Mutations in a nanobody directed at an Aeromonas N-acetyltransferase domain-containing protein

The target was an N-acetyltransferase domain-containing protein from Aeromonas.

Target sequence: MQIRPFTPADTEAVLAIWLEASLQAHHFIEPAYWHANLAPMREIYLPAADSQVICRNEQVLGFYSLHEGALAALFVAPAQQGKGLGKALLEHAKGQLPTLRLQVYQQNRTACDFYRAQGFQVAADAVDPHTGCAEWVMVWPAQA

Starting nanobody (VHH), numbered sequentially rather than by an antibody scheme: EVQLVESGGGLVQAGGSLRLSCVASGITISRRIMAWYRQPPGNERDWVATITPRGTYYADSVKGRFTVSRDNAKNTLYLQMNSLEPEDTATYYCWDLRSDIWGQGTLVTVSS

Here is the predicted structure of the unmutated complex.
């Protein structure tokens, strides 16, 4: 297992992970939304972010993205979930910035529980303007 | 070289059924994320159905009527279309996420 910078050669692997994990975790959002966002992910979000991938040999198993001080994405391939890869990625991200901020859908209870266990706390609520779904704004470290 | 070749389109009356096939070469389709899209006349390409290693997903407009599946031995992706409606008239395309390759399309016309 190693964490290394994302390169353009990783794009399709990252998109596959992002799409499948999003479809699995966000059943409360129409699948068409995630498919419509493949092109923005490829063309806008990934190029603009500072991303890292976690690999076994040459196989990408997960990634995270930082953008403007926020953890914009953290995804692990569904087949590889529950094996500590998300925690490893998040610990690597914590090493890059003194604080992290993220938004997570309130209905994604697994992700909310994960971030709380990793030292994040809810700082505010929000609504995703694209999906209309309720979110938490979470910050790390928790208030000292 | 990756190729996807769709077939099985044609003219069918409303309420009828068709099964589309997408034969792949240059890739092995097992455990890939693959999808069907359609382009109605004069419109943009719309997502229809996706198959992943973990499941299948459908646009609301086709849920319950269409089924995506694959036969790994034949390296072929299928779209079973039942209870067809005139609004399903389109050119249907097969797509592989990893290669970002599209087939040439197969025309489905549903008459009222």
């Amino acid at each position: 297992m190693q964490i290394r910078p994302f390169t353009p050669a990783d794009t399709e692997a990252v998109l596959a992970i992002w799409l499948e994990a999003s479809l699995q975790a966000h059943h409360f959002i129409e699948p068409a939304y995630w498919h419509a966002n493949l092109a923005p992910m490829r063309e806008i979000y990934l190029p603009a972010a500072d991303s890292q991938v976690i690999c076994r040999n040459e196989q990408v198993l997960g990634f995270y993205s930082l953008h403007e001080g926020a953890l914009a994405a953290l995804f692990v391939a569904p087949a590889q979930q529950g094996k500590g890869l998300g925690k490893a990625l998040l610990e690597h991200a914590k090493g890059q910035l003194p604080t992290l901020r993220l938004q997570v859908y309130q209905q994604n209870r697994t992700a909310c529980d994960f971030y709380r266990a990793q030292g994040f706390q809810v700082a505010a609520d929000a609504v995703d303007p694209h999906t209309g779904c309720a979110e938490w704004v979470m910050v790390w470290p928790a208030q000292a | 070289e990756v190729q996807l070749v769709e077939s099985g389109g044609g003219l069918v009356q409303a309420g009828g059924s068709l099964r589309l096939s997408c034969v792949a070469s240059g890739i092995t389709i097992s455990r890939r994320i693959m999808a069907w899209y359609r382009q109605p006349p004069g419109n943009e390409r719309d997502w229809v159905a996706t198959i992943t290693p973990r499941g299948t997903y459908y646009a609301d407009s086709v849920k319950g009527r269409f089924t995506v599946s694959r036969d790994n031995a034949k390296n072929t992706l299928y779209l079973q279309m039942n209870s067809l409606e005139p609004e399903d008239t389109a050119t249907y395309y097969c797509w592989d996420l990893r290669s970002d390759i599209w087939g040439q399309g197969t025309l489905v016309t549903v008459s009222s």

All structures here were computed, and each outcome reflects a prediction about the interface, not a measured affinity.

1. T50I, in CDR2 of the binder, was strongly disfavored by the calculation relative to its parent, the starting design. T50 had rested against H35 in a target helix and formed a hydrogen bond with it, whereas the mutant could not be placed reliably on the target. Isoleucine is branched like threonine but is larger and has no hydroxyl, so the lost hydrogen bond, the added bulk or both may have been responsible.

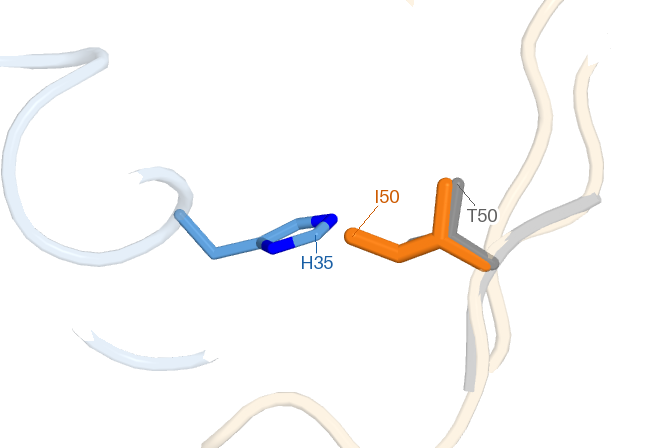
T50I overlaid on the parent's pose beside target H35, with the old side chain in gray, the new one in orange and the target in blue. Each close-up shows one of several predicted models, with close polar atoms joined by dashes; only those that persist from model to model count as bonds in the text.

2. D100S, in CDR3, was predicted to bind worse than the parent. Binder D100 had formed a salt bridge with target R42 while lying near the like charge of target E12. With serine, the binding mode was uncertain. A neutral side chain removes both the attraction and the repulsion, and the result suggested that the attraction mattered more.

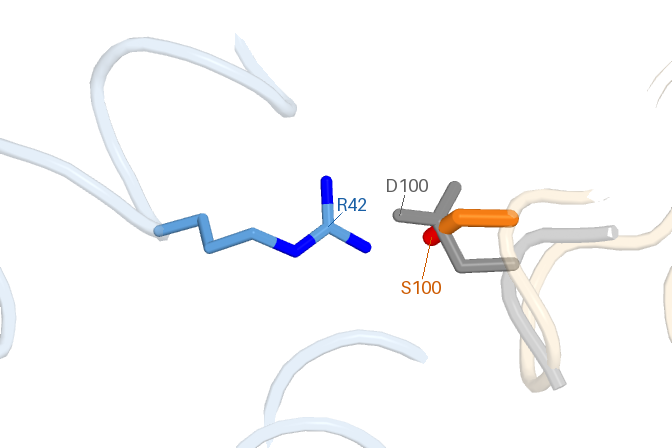
D100S in the binder, shown with target R42.

3. The calculation disfavored D100I at the same CDR3 position. Isoleucine packed against target E12, and binder L97 gained a contact with target L38, but the salt bridge to target R42 was gone. The added packing apparently did not make up for the loss of the charge pair.

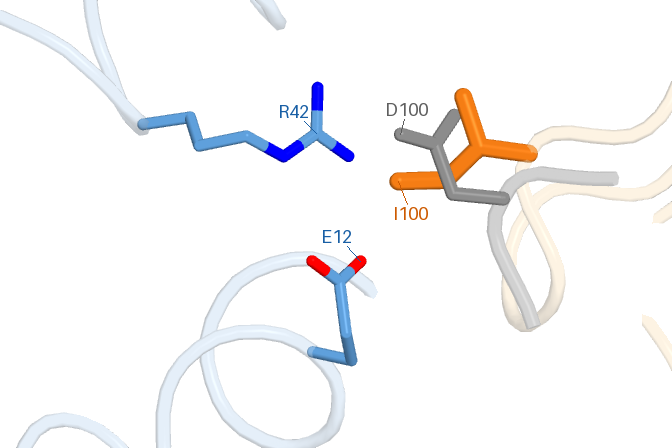
D100I with target residues E12 and R42.

4. Y57R, in CDR2, was predicted to be severely damaging. The parent's tyrosine lay against target L23 and P31, both nonpolar helix residues, and no dependable complex emerged with arginine. A flexible, charged side chain is probably a poor substitute for a flat aromatic ring on this surface.

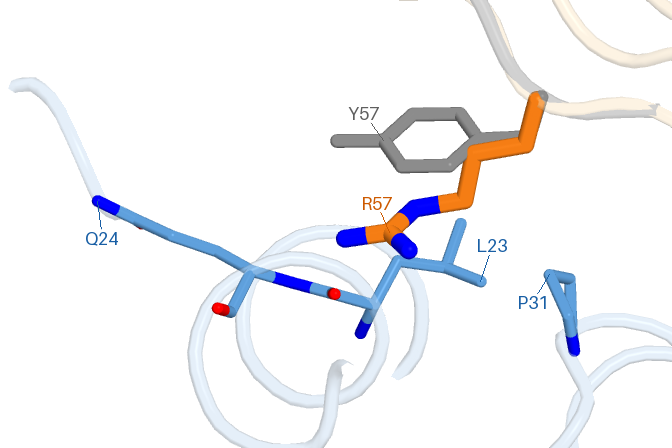
Y57R superimposed on the parent's pose, with target L23, Q24 and P31.

5. The design carrying D100V in CDR3 was predicted to bind worse. Valine made only glancing contact with target E12 and R42 and could not replace the salt bridge, although binder L97 again picked up target L38. Serine, isoleucine and valine differ in size and polarity, so their shared outcome pointed to the negative charge as the useful feature. D100 was retained.

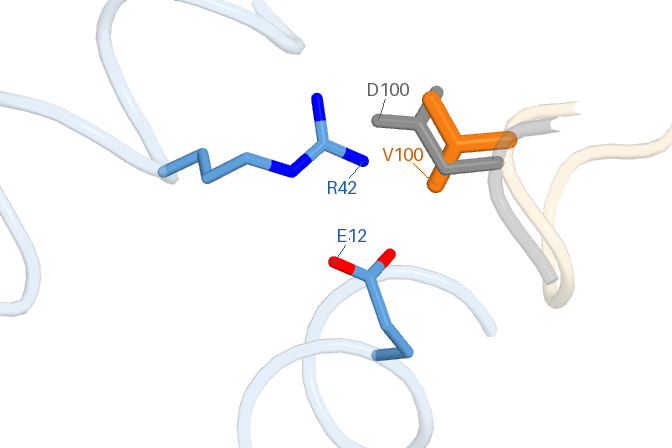
D100V alongside target E12 and R42.

6. P53N, in CDR2, was heavily disfavored by the calculation. The proline had only grazed target E20, yet the mutant had no well-defined position on the target, so direct contacts did not explain the result. Proline restricts the backbone, and it may have held the loop so that its binder neighbors, T52 and R54, could hydrogen-bond to E20.

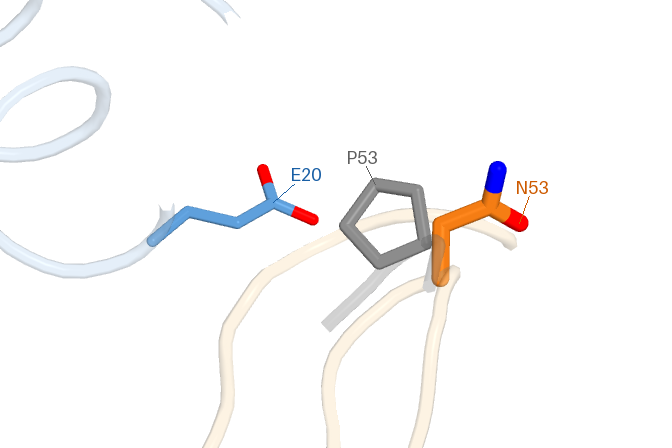
P53N shown next to target E20.

7. With L97H in CDR3, the nanobody was predicted to bind far worse. Leucine had packed against L15 and A16 on a target helix, while the histidine design yielded no trustworthy arrangement of the complex. These target side chains offer no hydrogen-bonding partners, which may make them a poor setting for a polar imidazole ring.

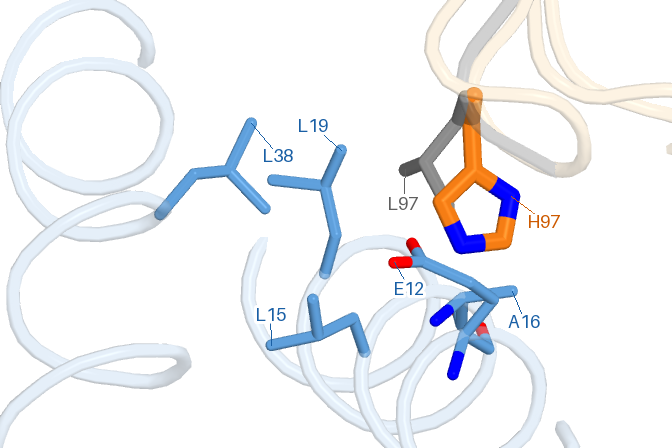
L97H overlaid on the parent's pose among target E12, L15, A16, L19 and L38.

8. L97T was predicted to be highly damaging. The leucine contacts with target L15 and A16 gave way to a model too uncertain to interpret. Threonine is shorter, branches closer to the backbone and carries a hydroxyl, so it probably supplied less of the reach and nonpolar surface that suited this patch.

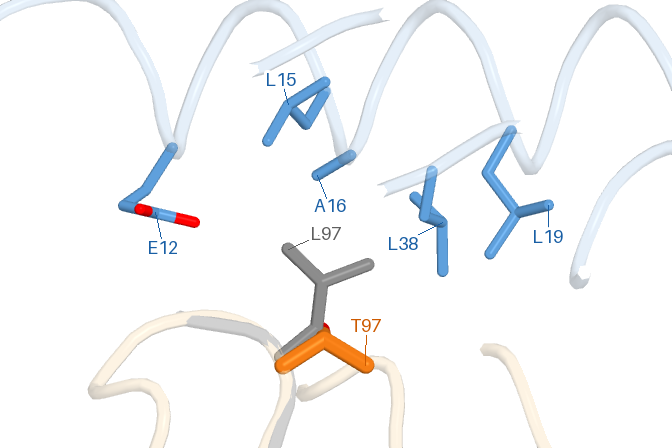
L97T placed on the parent's pose, with target E12, L15, A16, L19 and L38.

9. The calculation strongly disfavored Y57V in CDR2. Tyrosine had spanned target L23 and P31, but the valine design could not be positioned with confidence. Because valine is itself nonpolar, hydrophobicity alone seemed insufficient here, and the size or flat shape of the ring probably mattered.

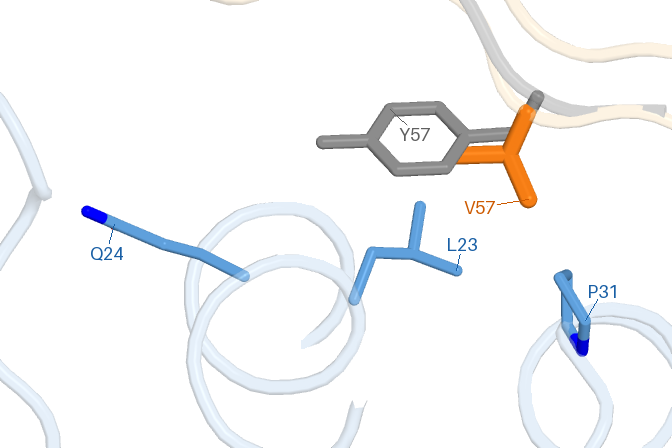
Y57V superimposed on the parent's pose near target L23, Q24 and P31.

10. R54W, in CDR2, was predicted to bind much worse than the parent. Arginine had lain against target E20, P78 and A79 and made a backbone hydrogen bond to E20. No reliable contacts could be assigned to tryptophan. Its rigid ring may not have fitted where the flexible arginine did, and the mutation also removed a positive charge beside an acidic target residue.

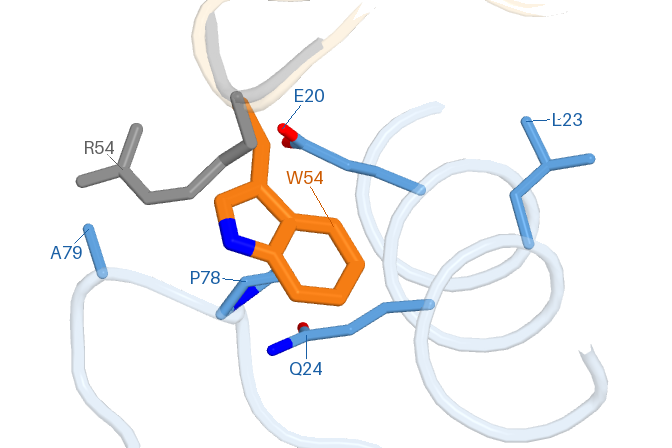
R54W overlaid on the parent's pose, with target E20, L23, Q24, P78 and A79.

11. Introducing P53Y into CDR2 was predicted to be very damaging. Proline's contact with target E20 had been marginal, but with tyrosine the placement of the whole binder became doubtful. A small amide and a large ring had now fared alike, which was consistent with a role for proline in shaping the loop.

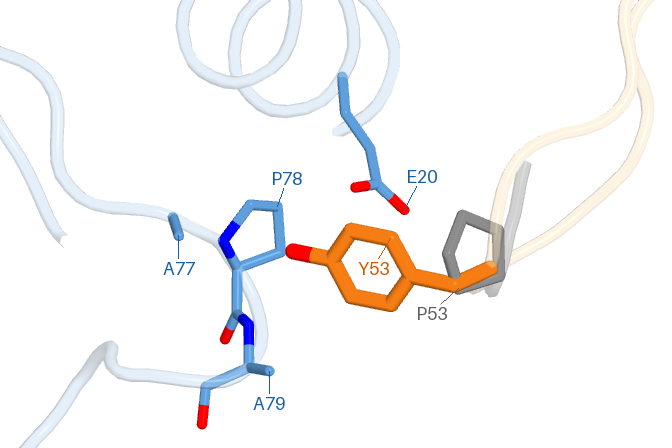
P53Y placed on the parent's pose beside target E20, A77, P78 and A79.

12. L97N, in CDR3, was sharply disfavored by the calculation. No convincing bound structure was obtained once the leucine against target L15 and A16 was replaced. Asparagine roughly resembles leucine in shape but ends in a polar amide, which suggested that nonpolar character mattered at this position.

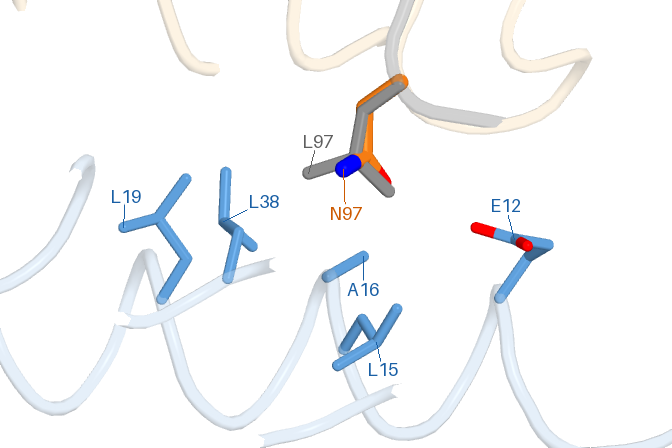
L97N superimposed on the parent's pose among target E12, L15, A16, L19 and L38.

13. R98Q, in CDR3, was predicted to bind better than the parent. Arginine and glutamine each only brushed target E12, and elsewhere binder R54 lost its packing against target E20. The contacts therefore did not account for the gain, nor would simple charge pairing, since a positive charge was removed near a glutamate. The R98Q design became the parent.

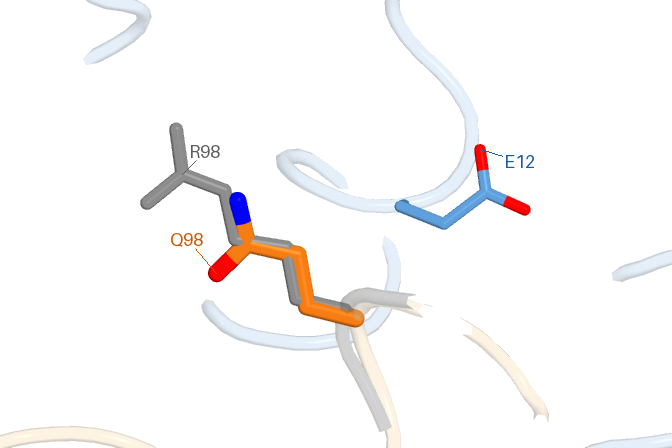
R98Q shown with target E12.

14. On the R98Q parent, Y57M in CDR2 was predicted to be severely damaging. Tyrosine in this parent leaned on target L23, whereas methionine left the binding mode unresolved. Methionine is nonpolar and longer than valine, but it is narrow and flexible, which strengthened the inference that this site prefers a broad aromatic face.

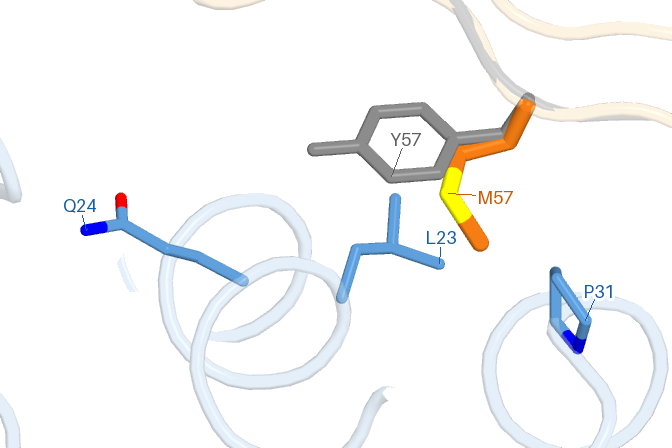
Y57M overlaid on the parent's pose, with target L23, Q24 and P31.

15. The CDR3 mutation L97R was strongly disfavored by the calculation. Leucine in this parent contacted target L15, A16 and L19, and the arginine design had no credible placement. Burying a charge against these residues would probably be costly. Like histidine, threonine and asparagine, arginine put a polar group where the target appeared to prefer hydrocarbon, and L97 was kept.

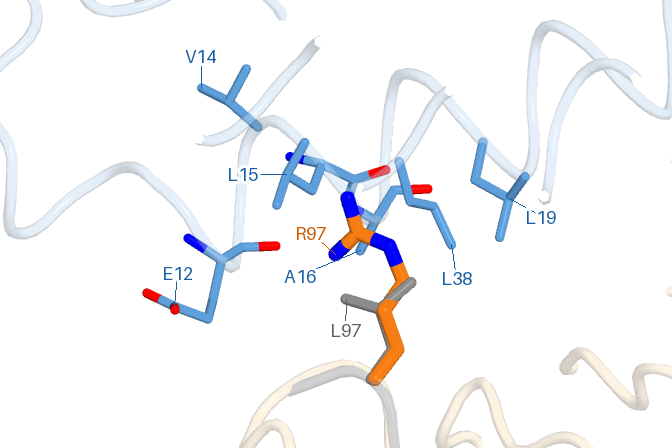
L97R placed on the parent's pose among target E12, V14, L15, A16, L19 and L38.

16. Y57W, in CDR2, was predicted to be advantageous. Where the parent's tyrosine packed against target L23, tryptophan covered both L23 and P31, and binder R54 regained its packing against target E20. The indole keeps and enlarges the aromatic face that arginine, valine and methionine lacked, which plausibly helped it bridge these helix residues. Y57W was carried forward with R98Q.

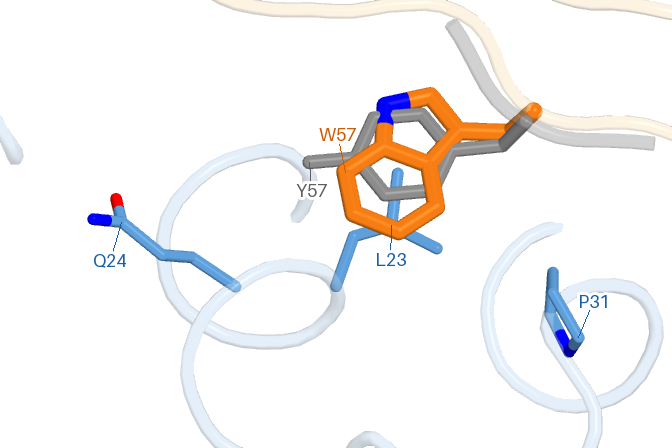
Y57W with target L23, Q24 and P31.

17. R32H, in CDR1, was favored by the calculation over the parent carrying Y57W and R98Q. Neither arginine nor histidine at this binder position made a persistent contact with the target, but binder R54 gained a salt bridge with target E20. The benefit may thus have been indirect, although the contacts did not show how a change in CDR1 would reach CDR2. R32H was kept.

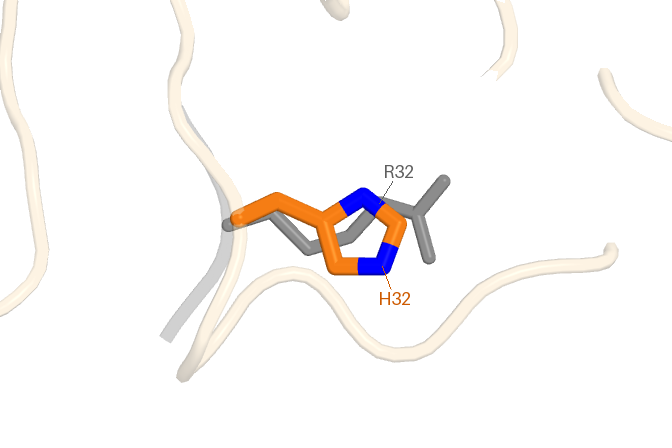
R32H in the binder, with no target residue near enough to be drawn.

The best design overall combined R32H, Y57W and R98Q. It was predicted to bind far better than the starting nanobody, and its interface was modelled with confidence.

Final sequence: EVQLVESGGGLVQAGGSLRLSCVASGITISRHIMAWYRQPPGNERDWVATITPRGTWYADSVKGRFTVSRDNAKNTLYLQMNSLEPEDTATYYCWDLQSDIWGQGTLVTVSS

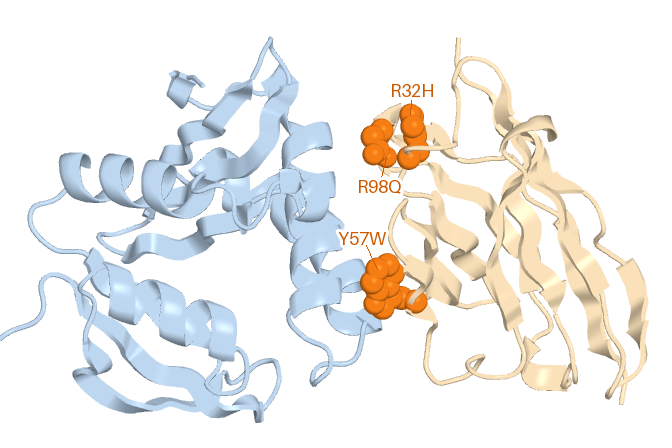
The final complex, with the target in pale blue, the binder in pale orange and the side chains introduced by R32H, Y57W and R98Q as orange spheres.

Taken together, the predictions favored a binder that covered the nonpolar patches of a mostly helical target site. Binder position 57 called for a large aromatic side chain, with tryptophan preferred to tyrosine and lying against target L23, Q24 and P31 in the final model. At binder position 97, leucine packed against target E12, L15, A16 and L19 and was preferred to every replacement tried, although none of those was nonpolar. Binder I33 on target A16, binder W95 on target L38, and the binder's framework W47 on target P31, A32 and H35 also formed part of the interface, but were never varied.

Around this packing, the predictions favored matched polar partners. Binder T50 and T52 hydrogen-bonded to target H35 and E20, respectively, while binder R54 formed a salt bridge with target E20 and binder D100 with target R42. Proline was preferred at binder position 53, possibly for the shape it gave CDR2. Binder H32 and Q98 showed that residues with little or no target contact could also improve the prediction.

The changes to avoid, by these calculations, were nonaromatic residues at binder position 57, polar or charged residues at 97, neutral residues at 100, replacement of P53, and the bulkier hydrophobic substitutions T50I and R54W.